The target is a gamma-glutamylcyclotransferase family protein from Holothuria leucospilota: MFMRSASGPFFIQSTHFFIMHRVFIYGSLKTNEMNSFHMADESHGKAVFIGKGRTSKKWPVIFVDYKEYTHFPAMIYQEGIGHQVEGEIWELDDKFLKWLDEFEGHPDLYCRKTMQITHEDNSKEETCYIYVFMKFTGNVSESSTFLRSYNSAECGRPYKVT

The starting binder is a 93-residue minibinder: MRKIRLTKKEIQALFEEFFDLRYELVQFRRRGGSLRAMRRTLRELRRFMKKIEFLIENVASEAVAQAFRDLYAALVDMEAEIERLIREAERRQ

Folding the sequences together gives this model.
């Protein structure tokens, strides 16, 4: 890496300095959900909405309770159960991804994983980061309800975080 | 023209107001509601729509303005739905 010296004009060469990450959001950070205002908070870094999509394979999303948080959506890392989960594809800079890791409690509460995501508008697949819940101790096969798309208004109990 | 800078708490409070209105509409859809209650919610919804529209035009952050445009699009759909529910209730009177 070579930095601009004091003897000449310096310009940031290349978009290579701006590593961007594709992240799939399926829970409360989705547009018009309770935590979506975080996606518009520029103090976290840069975040750009790319489009809607779904997981290319089936994954279980269930409601869980953990400590003081009740009835929040949690994807369990067990492929083949549930649905192709609907959500949003976002592009984040390194600063925002770091904030998101902290927000999600990575790696202990939610762990950042990669998944194939199918774009809604053109059916193309891409690899995105996704956050899966790590504190589930039950048998996910015994859950009676799997979410295709989290919508807090349709689930009968608003999600709130203090 | 001056631009408004909202605090995080102010932005969060606006989202909570939206969420409360959406919840009320869902309850009307699922369980019905009195004509008086639905008309009250429609007035509150329209007042909130005017507030959001003003903020879209005046907030300093484009990211915040875009989040509010997304809210506004949802509010337009909600207005149409509660108007439909009111018309149905009026036909039963």
């Amino acid at each position: 890496m070579f930095m601009r010296s004091a003897s000449g004009p310096f310009f940031i060469q290349s978009t290579h300095f701006f590593i961007m990450h594709r992240v799939f959001i399926y829970g409360s950070l989705k547009t018009n959900e309770m935590n979506s205002f975080h996606m518009a908070d520029e103090s976290h870094g840069k975040a750009v909405f790319i489009g809607k999509g779904r997981t290319s394979k089936k994954w279980p999303v269930i409601f869980v309770d953990y400590k003081e948080y009740t009835h929040f959506p949690a994807m369990i890392y067990q492929e083949g159960i549930g649905h192709q989960v609907e959500g949003e594809i976002w592009e984040l800079d390194d600063k925002f991804l770091k904030w998101l890791d902290e927000f999600e409690g990575h790696p202990d509460l939610y762990c950042r994983k990669t998944m194939q995501i199918t774009h809604e508008d053109n059916s193309k697949e891409e690899t995105c980061y996704i956050y899966v819940f790590m504190k589930f101790t039950g048998n996910v096969s015994e859950s009676s309800t799997f979410l295709r798309s989290y919508n807090s208004a349709e689930c009968g109990r608003p999600y709130k975080v203090t | 023209m001056r631009k408004i800078r909202l605090t995080k708490k102010e932005i969060q409070a606006l989202f909570e107001e939206f969420f409360d209105l959406r919840y009320e509409l869902v309850q009307f859809r699922r369980r019905g509601g009195s004509l008086r209650a639905m008309r009250r919610t429609l007035r509150e919804l329209r007042r909130f729509m005017k507030k959001i529209e003003f903020l879209i035009e005046n907030v300093a952050s484009e990211a915040v303005a875009q989040a509010f445009r997304d809210l506004y699009a949802a509010l337009v759909d909600m207005e149409a739905e509660i108007e439909r529910l009111i018309r149905e209730a009026e036909r039963r009177q």

The site spans target residues Thr31 to Ser43 and a second stretch around Ser152 to Pro158. The binder's first helix reaches both, while its third lies against target Thr31, Asn32, Ala40 and Glu42. All structures and binding outcomes here are computed predictions, not experimental measurements. Each round mutates the working design, the best one so far.

What happens with Lys8Arg and Phe18Ile? In the first helix, binder Lys8 forms a salt bridge with target Asp41 and a hydrogen bond to Ser43, while binder Phe18 rests against target Asn32. Predicted affinity is lower, and the starting design stays. The variant has no reliable placement on the target, so contacts cannot explain the loss.

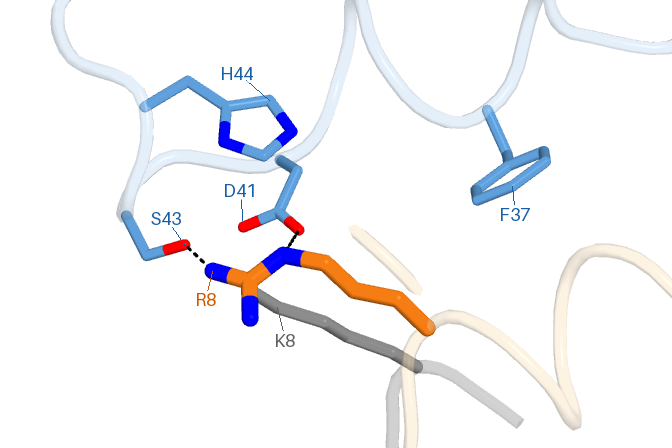
Lys8Arg near target Phe37, Asp41 and Ser43, with the old side chain gray, the new one orange and target residues blue. Dashes in these pictures mark polar contacts in a single prediction; the text goes by what most predictions agree on, which may be fewer bonds.

How do Phe18Thr and Arg30Trp fare? Binder Phe18 touches target Asn32, and binder Arg30 binds both the charged side chain and the backbone of target Glu154. This variant is predicted to bind more weakly and is dropped. Its pose is uncertain, though losing an aromatic ring or a charge pair could each be costly.

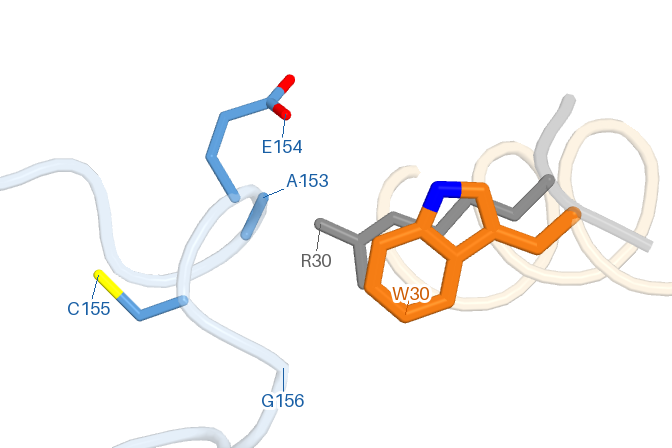
Arg30Trp, overlaid on the earlier pose, near target Ala153 and Glu154.

What about Ile11Glu with Tyr23Leu? Binder Ile11 lies against target Phe37, and binder Tyr23 against target Pro158. The pair lowers predicted affinity and is set aside. No dependable complex emerges. A charge beside the nonpolar Phe37 ring may be unfavorable, but this round does not isolate it.

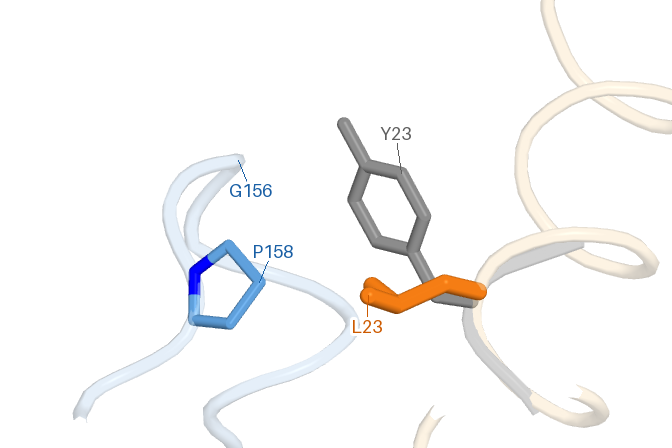
Tyr23Leu, overlaid on the earlier pose, near target Gly156 and Pro158.

Do Ile11Met and Gln12Leu suit the site? Both original binder residues contact target Phe37. Predicted binding is weaker, so neither mutation is kept. The new contacts are unresolved, but greasy side chains alone do not appear to satisfy this patch.

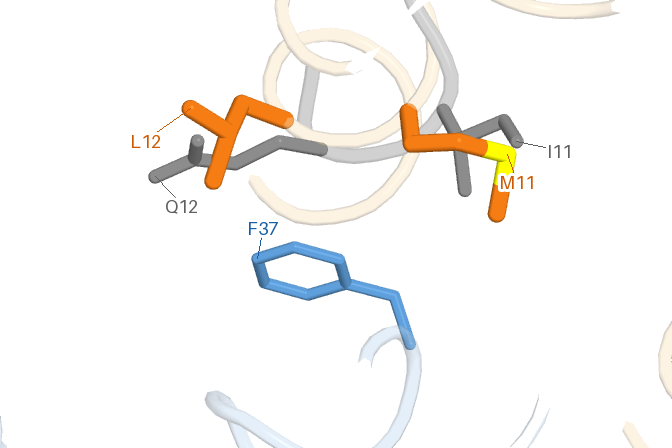
Ile11Met and Gln12Leu, overlaid on the earlier pose, beside target Phe37.

What does Val64Tyr do on its own? Val64, in the binder's third helix, only grazes target Ala40. Predicted affinity is much higher, and this becomes the working design. Tyr64 lies against target Ala40 and Asp41, probably filling space that valine cannot reach. The gain comes despite some lost first-helix contacts, including that of binder Phe18 with target Asn32.

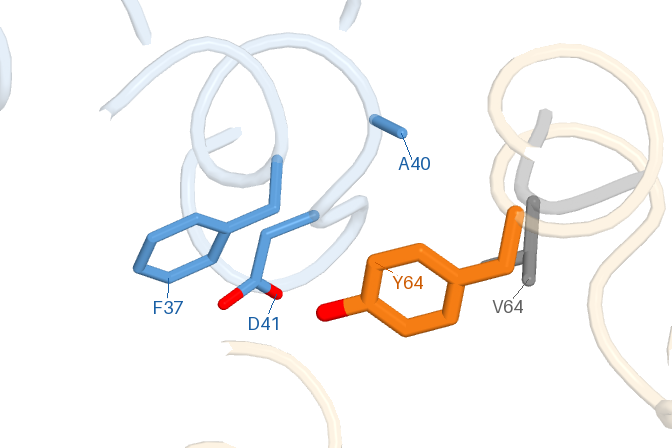
Val64Tyr with target Phe37, Ala40 and Asp41.

How does the working design respond to Phe15His and Glu16Ser? Binder Phe15 meets target Phe37, and binder Glu16 meets target Met34. The variant is predicted to bind far more weakly and is discarded. It cannot be placed with confidence. A more polar ring and a shorter neighbor may cover these nonpolar residues poorly.

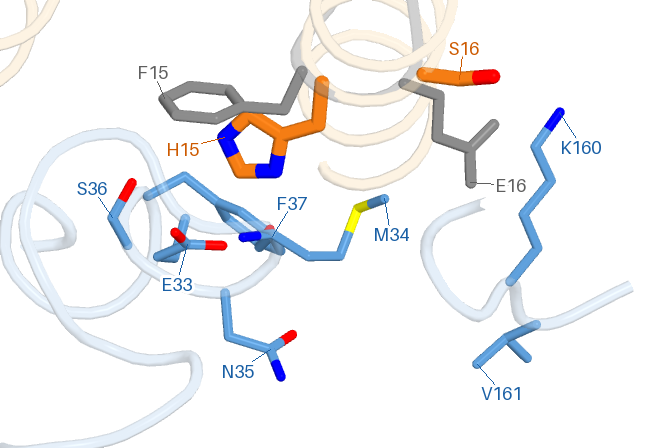
Phe15His and Glu16Ser, overlaid on the earlier pose, near target Glu33, Met34 and Phe37.

What follows from Phe19Met and Arg30Lys? Binder Phe19 touches target Glu33, Met34 and Pro158, while binder Arg30 now only brushes target Ala153 and Glu154. Predicted affinity is higher, and both mutations carry forward. Met19 keeps Glu33 and Met34 and trades Pro158 for target Arg157. Lys30 makes a salt bridge with Glu154 and a hydrogen bond to its backbone, and binder Phe18 regains target Asn32. Methionine's flexibility, the renewed charge pair, or both may be responsible.

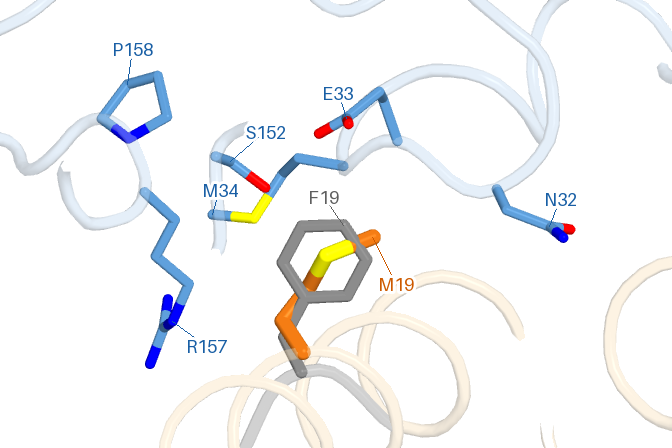
Phe19Met among target Glu33, Met34, Arg157 and Pro158.

What if Lys8His accompanies Tyr64Trp? Binder Lys8 pairs with target Asp41, and binder Tyr64 covers target Ala40 and Asp41. Predicted affinity is far lower, leaving the working design unchanged. There is no trustworthy pose to inspect. Histidine is mostly uncharged and tryptophan is bulkier than tyrosine, so either could upset the fit around Asp41.

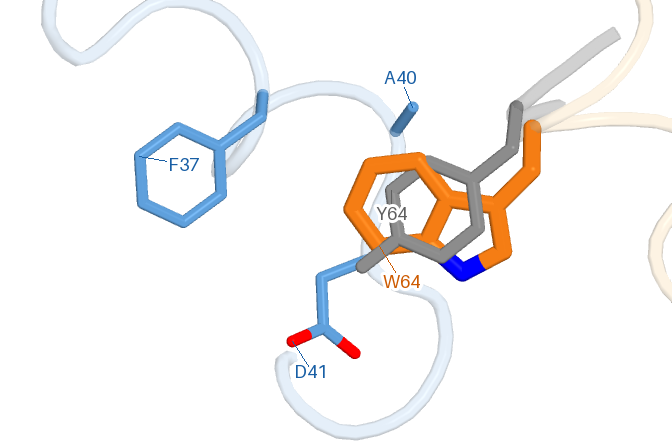
Tyr64Trp with target Phe37, Ala40 and Asp41.

Where do Phe15Glu and Phe18Tyr lead? These binder phenylalanines contact target Phe37 and Asn32, respectively. Much weaker binding is predicted, and the pair is dropped. The binding geometry is uncertain. Both polar replacements of Phe15 accompany large losses, suggesting a need for a nonpolar ring, although neither is tested alone.

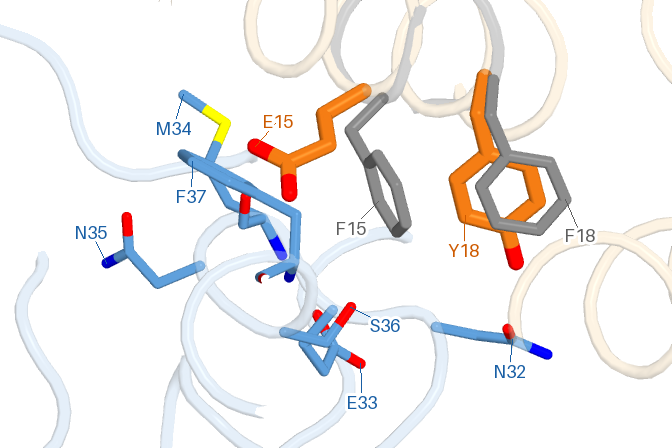
Phe15Glu and Phe18Tyr, overlaid on the earlier pose, along target Asn32 to Phe37.

What is the effect of Glu16Ile and Ala63Arg? Binder Glu16 touches target Met34, and binder Ala63 sits against target Ala40 and Glu42. Predicted affinity is much lower, so neither stays. Ile16 contacts target Tyr159 instead, and Arg63 adds hydrogen bonds to the backbones of target Met39 and Gly45. Meanwhile, binder Leu71 loses its backbone hydrogen bond to target Asn32. Accommodating the long arginine may shift the binder, so added contacts need not mean a better fit.

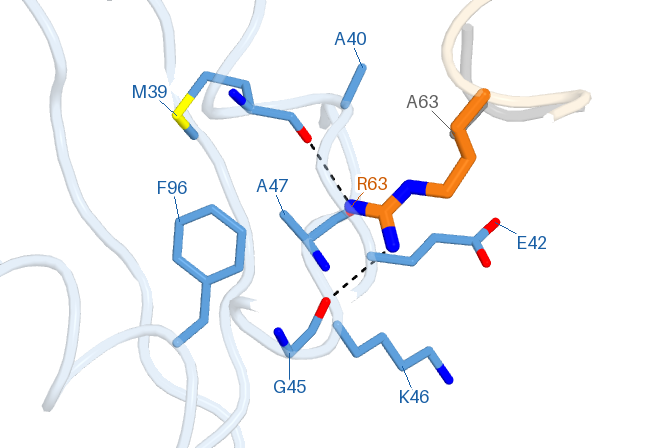
Ala63Arg near target Met39, Ala40, Glu42 and Gly45.

How about Lys8Glu with Lys30Arg? Binder Lys8 pairs with target Asp41, and binder Lys30 holds the side chain and backbone of target Glu154. The result is predicted to bind far more weakly and is not kept. Glu8 touches target Phe37, and Arg30 retains the salt bridge without the backbone bond. Binder Asp70 and Leu71 lose their backbone hydrogen bonds to target Asn32. Repulsion between Glu8 and Asp41 could contribute, as could the loosened third helix.

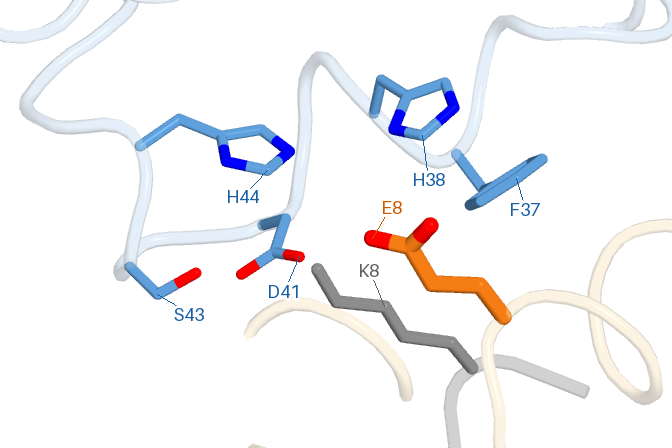
Lys8Glu near target Phe37, His38 and Asp41.

Does Gln12Glu alone make a difference? Binder Gln12 rests on target Phe37. Predicted affinity is essentially unchanged, and the working design keeps glutamine. Glu12 makes the same contact, suggesting that their similar shape matters more here than charge.

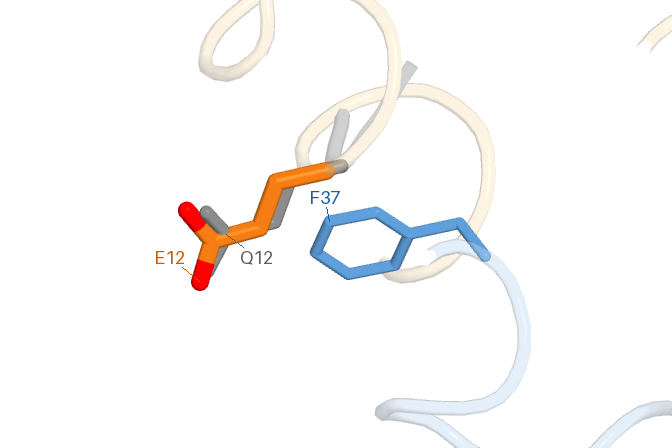
Gln12Glu beside target Phe37.

What comes of Lys30Arg and Tyr64Val, which restore starting residues? Binder Lys30 engages target Glu154, and binder Tyr64 lies on target Ala40 and Asp41. Predicted binding is much weaker, so lysine and tyrosine remain. Arg30 keeps both the salt bridge and the backbone bond, whereas Val64 scarcely reaches Ala40. Given the earlier effect of Val64Tyr alone, losing the ring is the likelier cause.

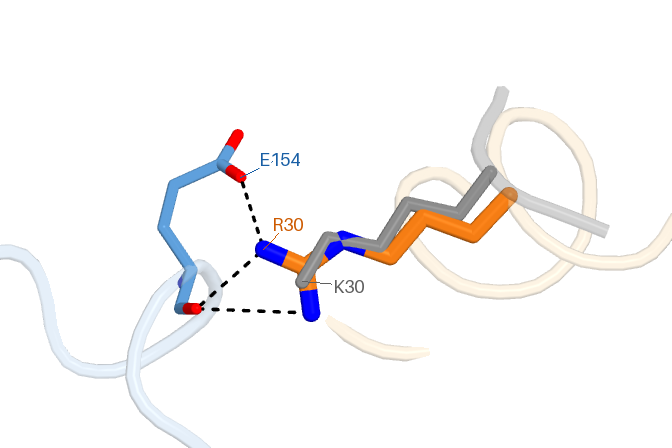
Lys30Arg beside target Glu154.

What do Leu25Ser and Ala67Val bring? Binder Leu25 has no consistent target contact, and binder Ala67 just skims target Asn32 and Ala40. The variant is predicted to bind more tightly and becomes the working design. Ser25 stays off the interface and Val67 only grazes Ala40, so their own contacts do not explain the gain. A subtle repositioning is possible: binder Phe15 now also touches target Asn32, Glu33 and Met34, while binder Lys8 loses its salt bridge.

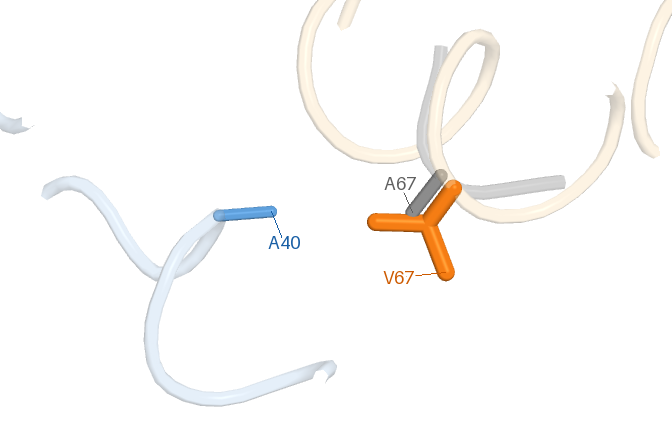
Ala67Val beside target Ala40.

How do Phe18Lys and Arg22Leu play out? Binder Phe18 contacts target Asn32. Binder Arg22 forms a salt bridge with target Glu33, hydrogen-bonds to Ser152 and touches Ala153. Predicted affinity is far lower, and both are rejected. Lys18 bonds to the Asn32 backbone, but Leu22 keeps only the Ala153 contact, and binder Phe15 leaves target Phe37. Losing arginine's polar links between the two stretches of the site is a plausible cause, though Lys18 may share the blame.

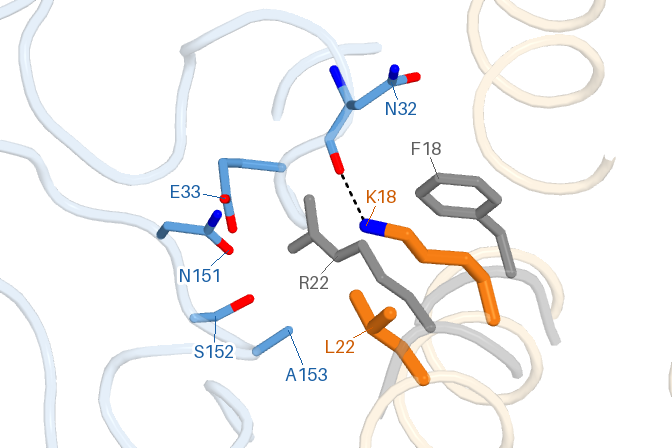
Phe18Lys and Arg22Leu with target Asn32, Glu33, Ser152 and Ala153.

What happens with Val67Leu and Leu71Asn? In the third helix, binder Val67 hardly reaches target Ala40, while binder Leu71 touches target Asn32 and bonds to it through its own backbone. Tighter binding is predicted, and both mutations are kept. Leu67 lies against target Ser36, Phe37 and Ala40, and Asn71 adds a side-chain hydrogen bond to Asn32. Elsewhere, binder Glu16 gains a salt bridge with target Arg157, and binder Arg22 a hydrogen bond to target Asn151. Leucine's longer reach and asparagine's polar amide may both help.

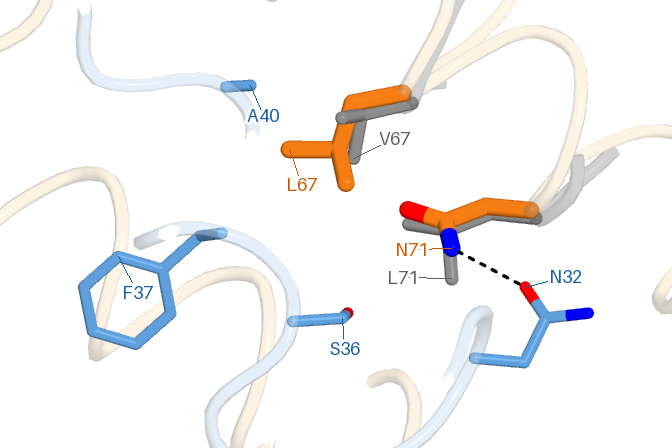
Val67Leu and Leu71Asn with target Asn32, Ser36, Phe37 and Ala40.

The best design overall carries Phe19Met, Leu25Ser, Arg30Lys, Val64Tyr, Ala67Leu and Leu71Asn. Its interface is modelled with confidence, and its predicted affinity is much higher than that of the starting binder.

Its sequence is: MRKIRLTKKEIQALFEEFMDLRYESVQFRKRGGSLRAMRRTLRELRRFMKKIEFLIENVASEAYAQLFRDNYAALVDMEAEIERLIREAERRQ

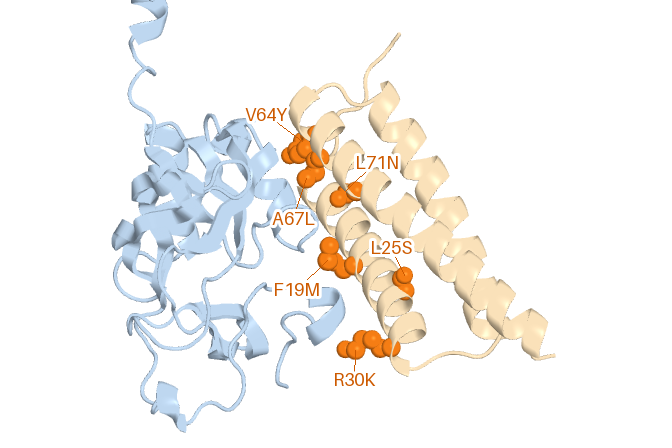
The final complex, with the target pale blue, the binder pale orange and side chains that differ from the start as orange spheres.

The predictions favor a binder that covers target Phe37 and Ala40 with well-fitted, largely nonpolar side chains. Tyrosine at binder position 64 has the clearest support. Evidence from paired mutations also favors Ile11, Phe15, Leu67 and a small Ala63, with flexible Met19 over target Met34. Position 12 accepts glutamine or glutamate.

Around that patch, the predictions favor matched polar partners: binder Arg22 for target Glu33 and Ser152, binder Arg29 and Lys30 for target Glu154, and binder Glu16 and Asp20 for target Arg157, although positions 20 and 29 are never varied. Target Asn32 is served by the ring of binder Phe18 and the amide of Asn71. With the caution that these changes come in pairs, the predictions disfavor acidic residues at binder positions 8 and 11, polar ones at 15, replacing Phe18 or Arg22, a long side chain at 63, and valine or tryptophan in place of Tyr64.